# Fitting a minibinder to the helices of a DUF4351 protein

This site poses a problem of mixed chemistry. Leucines and aromatic rings, which favor burial, lie beside lysines, an arginine and glutamates, which need water or polar partners. The target is a DUF4351 domain-containing protein from an unclassified Candidatus Kentron, possibly just one domain of it, and the binder is a 92-residue miniprotein.

Target sequence: MRYEADQRVEVYLRAQEGLAELEPNPNKRRKYIDFIAKYANLSENEQALYEQYLERSFYKEAIMGPVQQALEQGMQRGMQQGMQQGIQQGRLEGEATVLLRQLSRRFHPLPNEISERIHSADPNSIEKWADRILDAKSLDEVFSD

Starting binder: SNLRRRLYNKFIAHMNKKKRKVIKEMGEWSDVFDKLVAKYFKAKKAKSKKAKKLEKQAFKADDKLISIKNRYQRLVIIAGSEEGFAAFVASQ

The two are predicted to dock like this:
Amino acid sequence: MRYEADQRVEVYLRAQEGLAELEPNPNKRRKYIDFIAKYANLSENEQALYEQYLERSFYKEAIMGPVQQALEQGMQRGMQQGMQQGIQQGRLEGEATVLLRQLSRRFHPLPNEISERIHSADPNSIEKWADRILDAKSLDEVFSD
Amino acid sequence: SNLRRRLYNKFIAHMNKKKRKVIKEMGEWSDVFDKLVAKYFKAKKAKSKKAKKLEKQAFKADDKLISIKNRYQRLVIIAGSEEGFAAFVASQ
């Protein structure tokens, strides 16, 4: 199934709404909504669409959550969020490492700027370049817009 | 129109039942992950060699949670699709 940006944003919001509707425990509901949010990888345009759609959602307040609830659970949630953030960062760094290894093998020697560009790139760019390297004949083909 | 509306309401109830099962599984594996993270930080504070193994176990549990999230999102997609509704109607 292929998604346009607005369809992708609607699926993401519907997933959060389903959790707000179907998970009665507010602490679990907040945790699972935050979990989905961390792996959404929305672009700036997608984030703007999401905020527009969220404003009209019946479940807006459940999805956004009250700020003060976070303070009571800050230590345990901070440890969980820190571990989840480290796992996400490690996966991004793993993909970057594989991409650099493949580029170095095919286009040796790599300019130093390519390593810096890959390590500073967002996840969507890394995945895009990783797909392109399978058929690319040159560095320019990997990084072309 | 009244028949289609009744079938659609049954479809949504059917999909919500499936969503609840996946959400329960998400909760079970989230509890597994939380316990592993707690053990990991305790082992890390104690400078125990067990911290590395606990880290790998936490990655495996997070992989399971991501798989569960993807299954949940697929149910969301099916519940919003004409193809999903048509398949449900054909099965009645």

Every structure and effect described here is computed, not measured. Each candidate is compared with the template, the best design up to that point.

## From target Ala15 to Tyr39

Q: Should K19R with V76T go into the next round of design?

A: It is optional, as predicted binding hardly moves, and the template stays. Binder Arg19 rests on target Leu22 as the lysine does, and binder Thr76, shaped much like valine, still meets target Arg14 and Ala15.

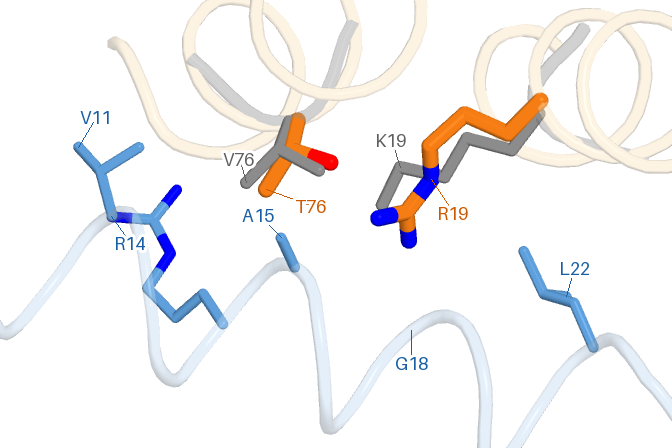
K19R and V76T near target Arg14, Ala15 and Leu22, with old side chains gray, new ones orange and target residues blue. Throughout, dashed lines are the polar contacts of just the one model drawn; the description keeps to bonds found in a majority of the models.

Q: Is the candidate with I23G and F33L a downgrade?

A: Yes, a large predicted one, with no reliable bound structure. Binder Ile23 nestles among target Leu19, Leu22 and Tyr32, and glycine has no side chain to fill that space. Binder Phe33 also gives up its ring, which meets target Gln84 and Ile87, so either edit could be responsible.

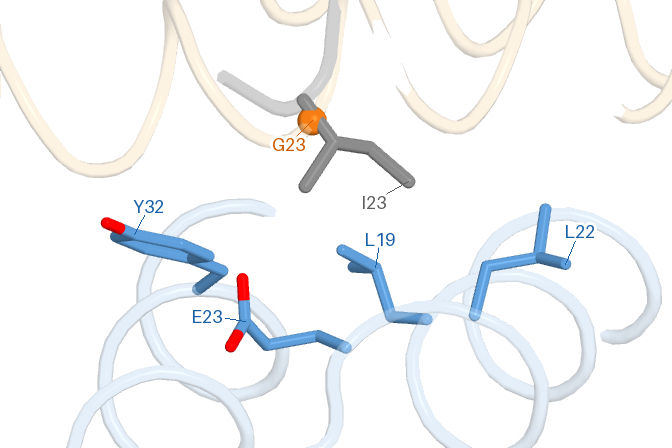
I23G, overlaid on the template's pose, with target Leu19, Leu22 and Tyr32.

Q: Would D62E be preferred over the template?

A: Yes, it is predicted to bind better and becomes the template. On the second helix, binder Asp62 hydrogen-bonds to target Tyr39 and touches Ile87. Glutamate keeps that bond, lies against the tyrosine and adds a salt bridge to target Lys38, probably thanks to its extra methylene. Binder Asp31 also pairs with target Lys31.

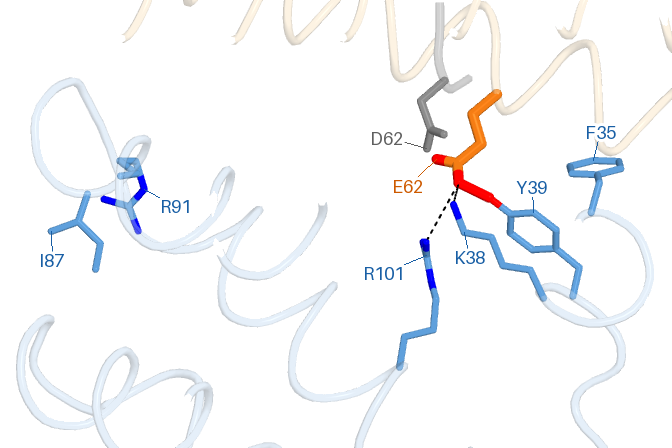
D62E with target Lys38, Tyr39 and Ile87.

## Around target Tyr32 and Phe35

Q: Is the candidate with I23Y and L65F worse at binding?

A: Yes, far worse in the prediction, which finds no dependable pose. Rings replace binder Ile23, in its hydrophobic cluster, and binder Leu65, against target Phe35. Either may be too bulky.

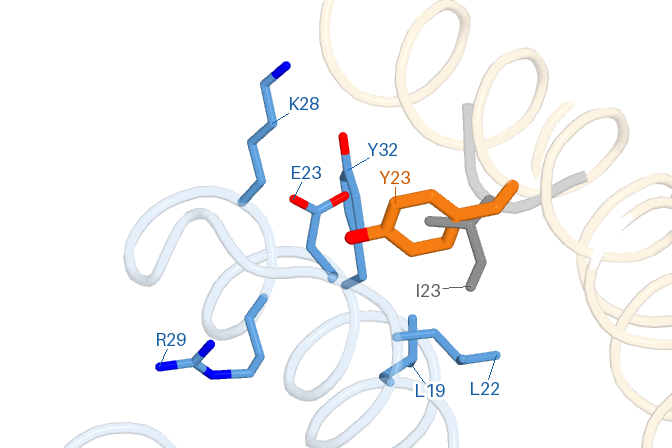
I23Y, overlaid on the template's pose, with target Leu19, Leu22 and Tyr32.

Q: Do G27I and K69M weaken or strengthen the association?

A: They weaken it in the model. Binder Gly27 only grazes target Tyr32, whereas isoleucine presses on both Tyr32 and Leu19. Binder Met69 keeps the lysine's contacts with target Phe35 and Tyr39 and gains a backbone hydrogen bond to the latter, but loses Ile36. The pose shifts and binder Asn16 and Lys19 leave target Leu22, so the new contacts may come at the expense of old ones.

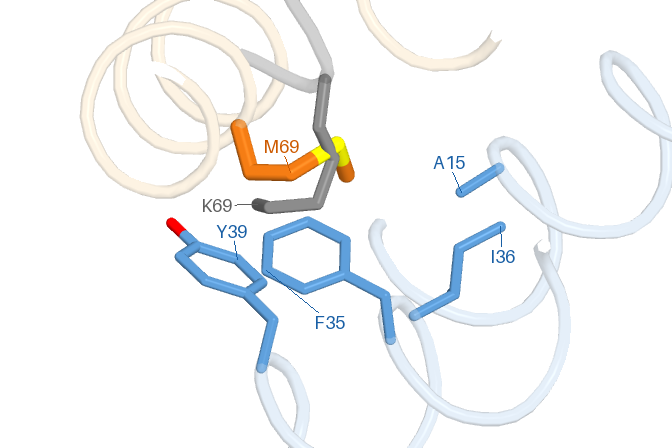
K69M with target Phe35, Ile36 and Tyr39.

Q: Should G27Y with K44Q go forward?

A: No, the pair seems to undermine binding severely, leaving no trustworthy modelled pose. Binder Lys44 has no lasting target contact to lose. A ring in place of binder Gly27 may crowd target Tyr32, though that edit is not tested alone.

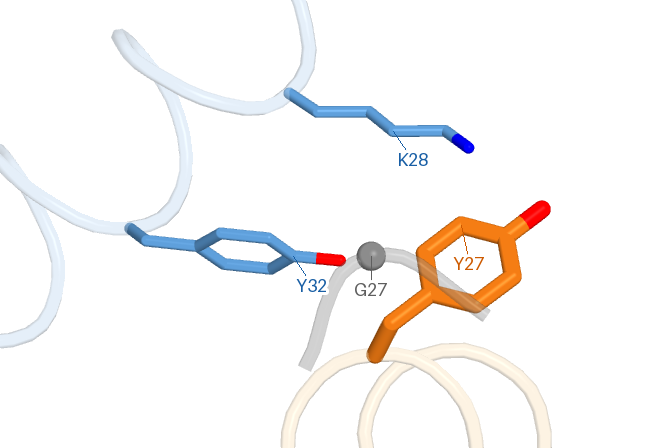
G27Y with target Lys28 and Tyr32.

Q: Should R20Y with E62Q count as a downgrade?

A: Yes, a steep one by prediction, and the binder cannot be placed with confidence. Binder Arg20, which lies against target Leu22, becomes a rigid ring. Glutamine at binder position 62 could still hydrogen-bond to target Tyr39 but lacks the charge to pair with Lys38. The two effects cannot be separated.

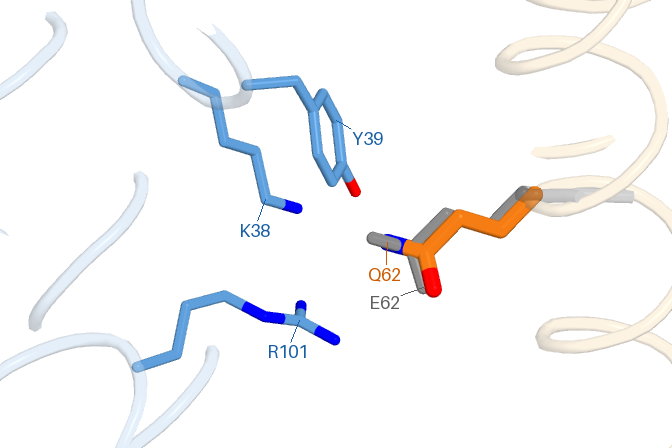
E62Q, overlaid on the template's pose, with target Lys38 and Tyr39.

## Target Lys31, Tyr39 and the stretch around Met83

Q: Would D31E with F41I be preferred for engaging the target?

A: No, neither this candidate nor the template is predicted to bind better. Binder Glu31 drops the aspartate's salt bridge to target Lys31, and binder position 41 trades target Gly82 for Met79. These contacts may matter little.

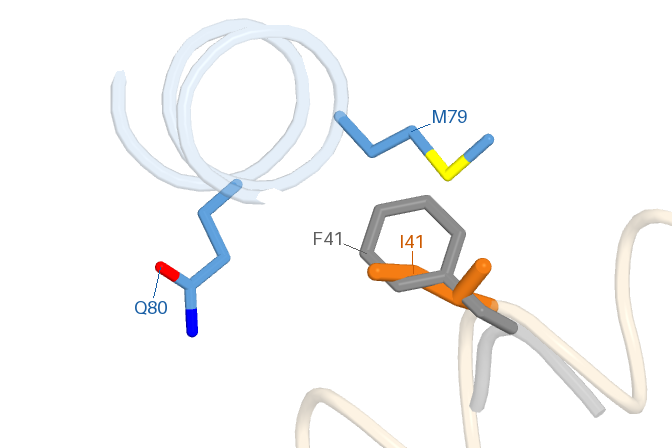
F41I, with the template overlaid on the new pose, near target Met79 and Gln80.

Q: Is the candidate with L7Y and S30F worse at binding?

A: No, it is predicted to be better, and both edits enter the template. Binder Ser30 hydrogen-bonds to target Lys31, while phenylalanine spreads across Lys31, Tyr32 and Phe35. The pose shifts and the binder's Asp31 salt bridge goes. Binder position 7 makes no lasting contact either way, so burial of the new ring at 30 is the likelier cause, though it is not isolated.

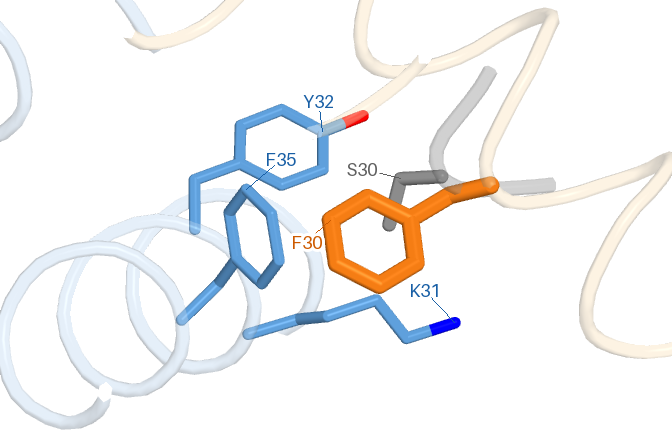
S30F with target Lys31, Tyr32 and Phe35.

Q: Do E55V and E62Y weaken or strengthen the association?

A: They are predicted to weaken it. Binder Val55 brushes target Met83, where the glutamate has no regular partner. Binder Tyr62 keeps the hydrogen bond to target Tyr39 and lies against Phe35, Tyr39 and Gln84 in a shifted pose. The added contacts do not explain the decline, but the loss of two negative charges might.

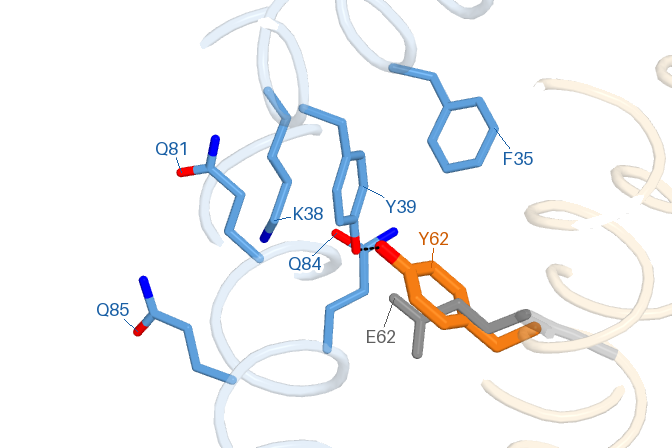
E62Y with target Phe35, Tyr39 and Gln84.

Q: Should V37L go into the next round?

A: It is optional, since modelled binding seems unaffected, and the template stays. Binder Val37 touches target Met83 in the starting design, but by now neither valine nor leucine holds a contact there.

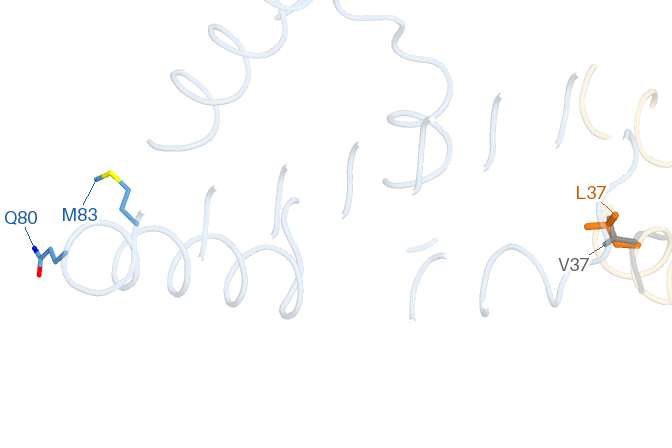
V37L with target Gln80 and Met83.

## Target Tyr39 and Leu22

Q: Is the candidate with F59L and K69I a step down?

A: Yes, a long step down in predicted binding. Binder position 59 goes from no stable contact to skimming target Met83. Binder Lys69 stretches across target Phe35, Ile36 and Tyr39, and the shorter isoleucine misses Tyr39. That lost reach may contribute.

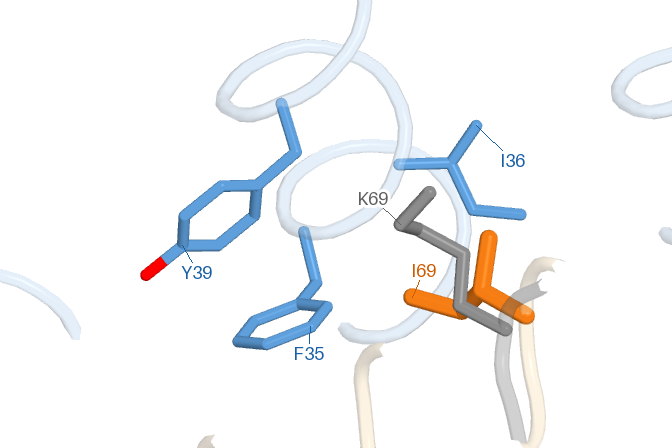
K69I with target Phe35, Ile36 and Tyr39.

Q: Would N16M be preferred over the template?

A: No, the template is expected to bind far better. Binder Asn16 sits against target Leu22, while methionine makes only glancing contact with Glu21 and Leu22. A greasier side chain need not fit better, although this small change in contacts hardly explains so large a drop.

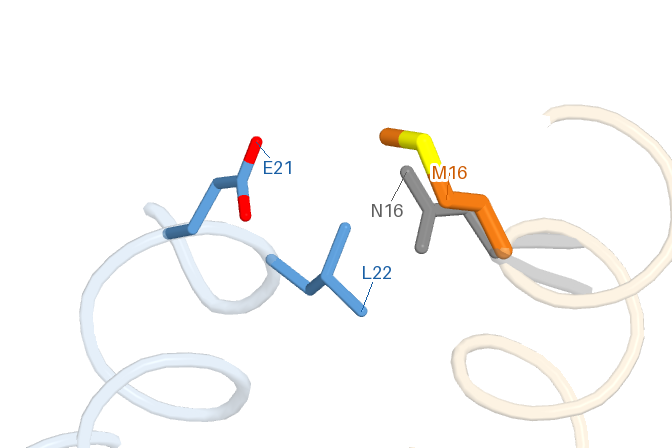
N16M with target Glu21 and Leu22.

Q: Is the candidate with I23V and E62Y worse at binding?

A: Yes, far worse in the model. Binder Val23, one carbon smaller than isoleucine, keeps target Leu19 and Tyr32 but loses Leu22. Binder Tyr62 preserves the hydrogen bond to target Tyr39 without the charge. Both changes may count.

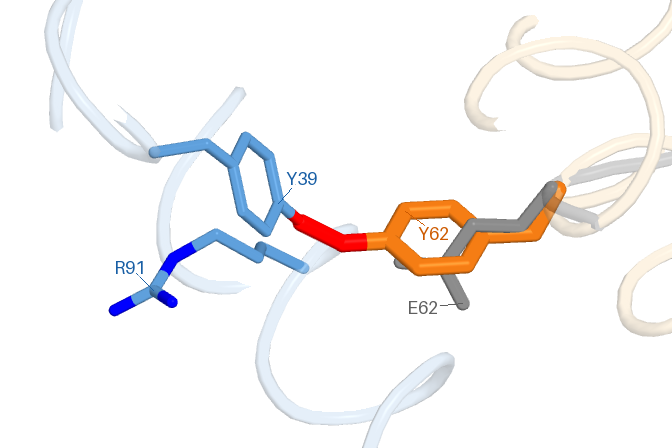
E62Y, with the template overlaid on the new pose, near target Tyr39 and Arg91.

Q: Does K69E weaken or strengthen the association?

A: It weakens the predicted association. Binder Glu69 still meets target Phe35 and Ile36 but loses Tyr39, and the pose shifts, bringing binder Phe59 onto target Ile87. Lysine's long chain and positive tip probably suit this aromatic patch, and none of its three replacements keeps all three contacts.

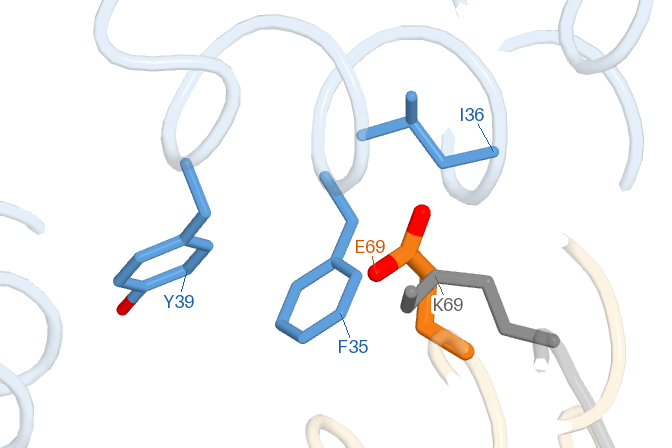
K69E with target Phe35, Ile36 and Tyr39.

## Around target Ala15

Q: Should Y72I go forward?

A: No, it seems to undermine predicted binding. Binder Tyr72 lies against target Ala15, Leu19 and Ile36 and hydrogen-bonds to the backbone of the first two. Isoleucine, shorter and without a hydroxyl, only just reaches Ala15, and binder Lys69 loses target Phe35. Contacts gained by binder Met26 and Gln73 apparently do not compensate.

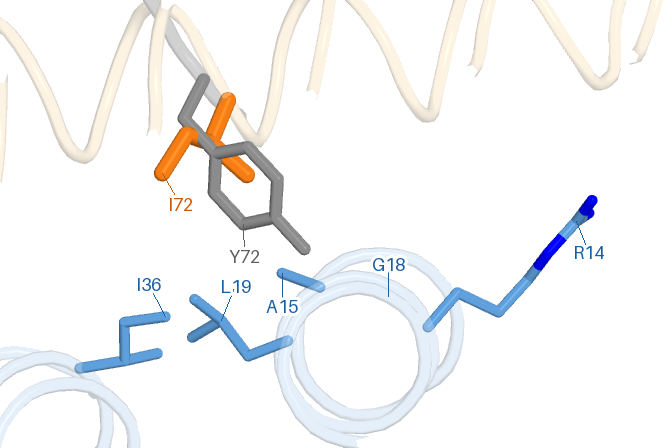
Y72I with target Ala15, Leu19 and Ile36.

Q: Should I23L with Y72M be considered a downgrade?

A: Yes, a large predicted one, with no convincing pose. Leucine matches binder Ile23 in size but branches differently, and methionine cannot supply the hydroxyl bonds of binder Tyr72. Either change, or both, may unseat the binder from target Leu19.

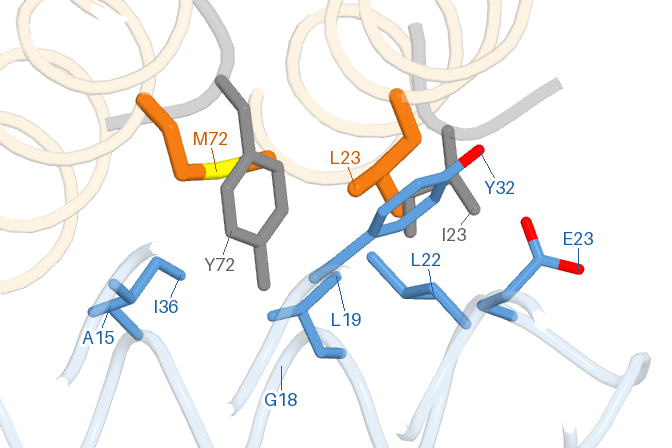
I23L and Y72M with target Ala15, Leu19, Leu22 and Tyr32.

Q: Would G27V with V76R be preferred for engaging the target?

A: No, the template is predicted to bind far better, and the candidate's placement is uncertain. Valine adds bulk at binder position 27, beside target Tyr32. Binder position 76, which accepted the compact threonine, now puts a long, positive chain near target Arg14. Crowding and repulsion are both plausible.

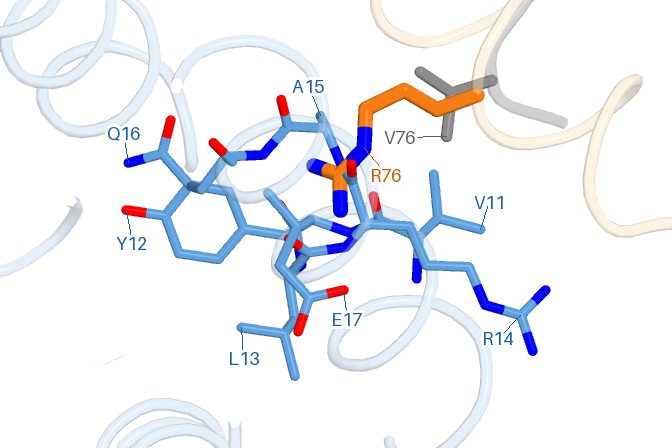
V76R, overlaid on the template's pose, with target Val11, Arg14 and Ala15.

Q: Is the candidate with F41Q and Q73Y worse at binding?

A: No, it is predicted to bind better, and both edits are kept. Binder Gln73 only skims target Ala15 and Ile36, whereas tyrosine settles against Val11, Tyr12, Ala15 and Ile36. The pose shifts and binder Tyr72 lets go of Ile36. Binder position 41 has no lasting contact before or after, so the new ring probably drives the gain, though it is never tried alone.

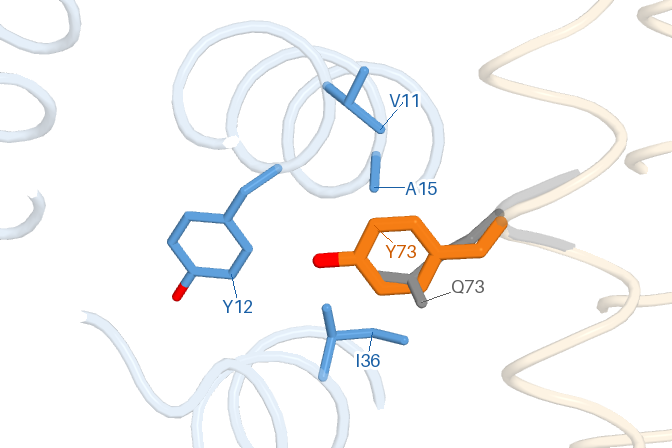
Q73Y with target Val11, Tyr12, Ala15 and Ile36.

## The interface as a whole

The best design carries L7Y, S30F, F41Q, D62E and Q73Y. It is predicted to bind far better than the starting binder, and its interface is modelled with confidence.

Final binder: SNLRRRYYNKFIAHMNKKKRKVIKEMGEWFDVFDKLVAKYQKAKKAKSKKAKKLEKQAFKAEDKLISIKNRYYRLVIIAGSEEGFAAFVASQ

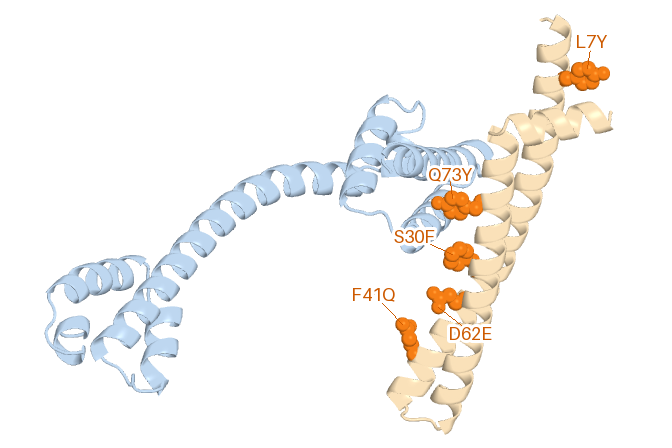
The final complex, with the target pale blue, the binder pale orange and side chains that differ from the start as orange spheres.

The predictions favor covering the target's hydrophobic face with both binder helices. On the first, they favor Ile23 among target Leu19, Leu22 and Tyr32, Asn16 beside target Leu22, and Phe30 across target Lys31, Tyr32 and Phe35. On the second, they favor Glu62 within reach of target Lys38 and Tyr39, Lys69 along the aromatic patch, Tyr72 bonded to the target backbone, Tyr73 near target Val11 and Tyr12, and a compact residue at 76.

Single edits support the choices at binder positions 16, 62, 69 and 72, while the rest are inferred from pairs. Positions 37 and 41 appear tolerant. The predictions argue against reshaping Ile23, enlarging Gly27, removing the charge at 62, or replacing Lys69 or Tyr72, and they suggest that extra bulk helps only where the surface has room for it.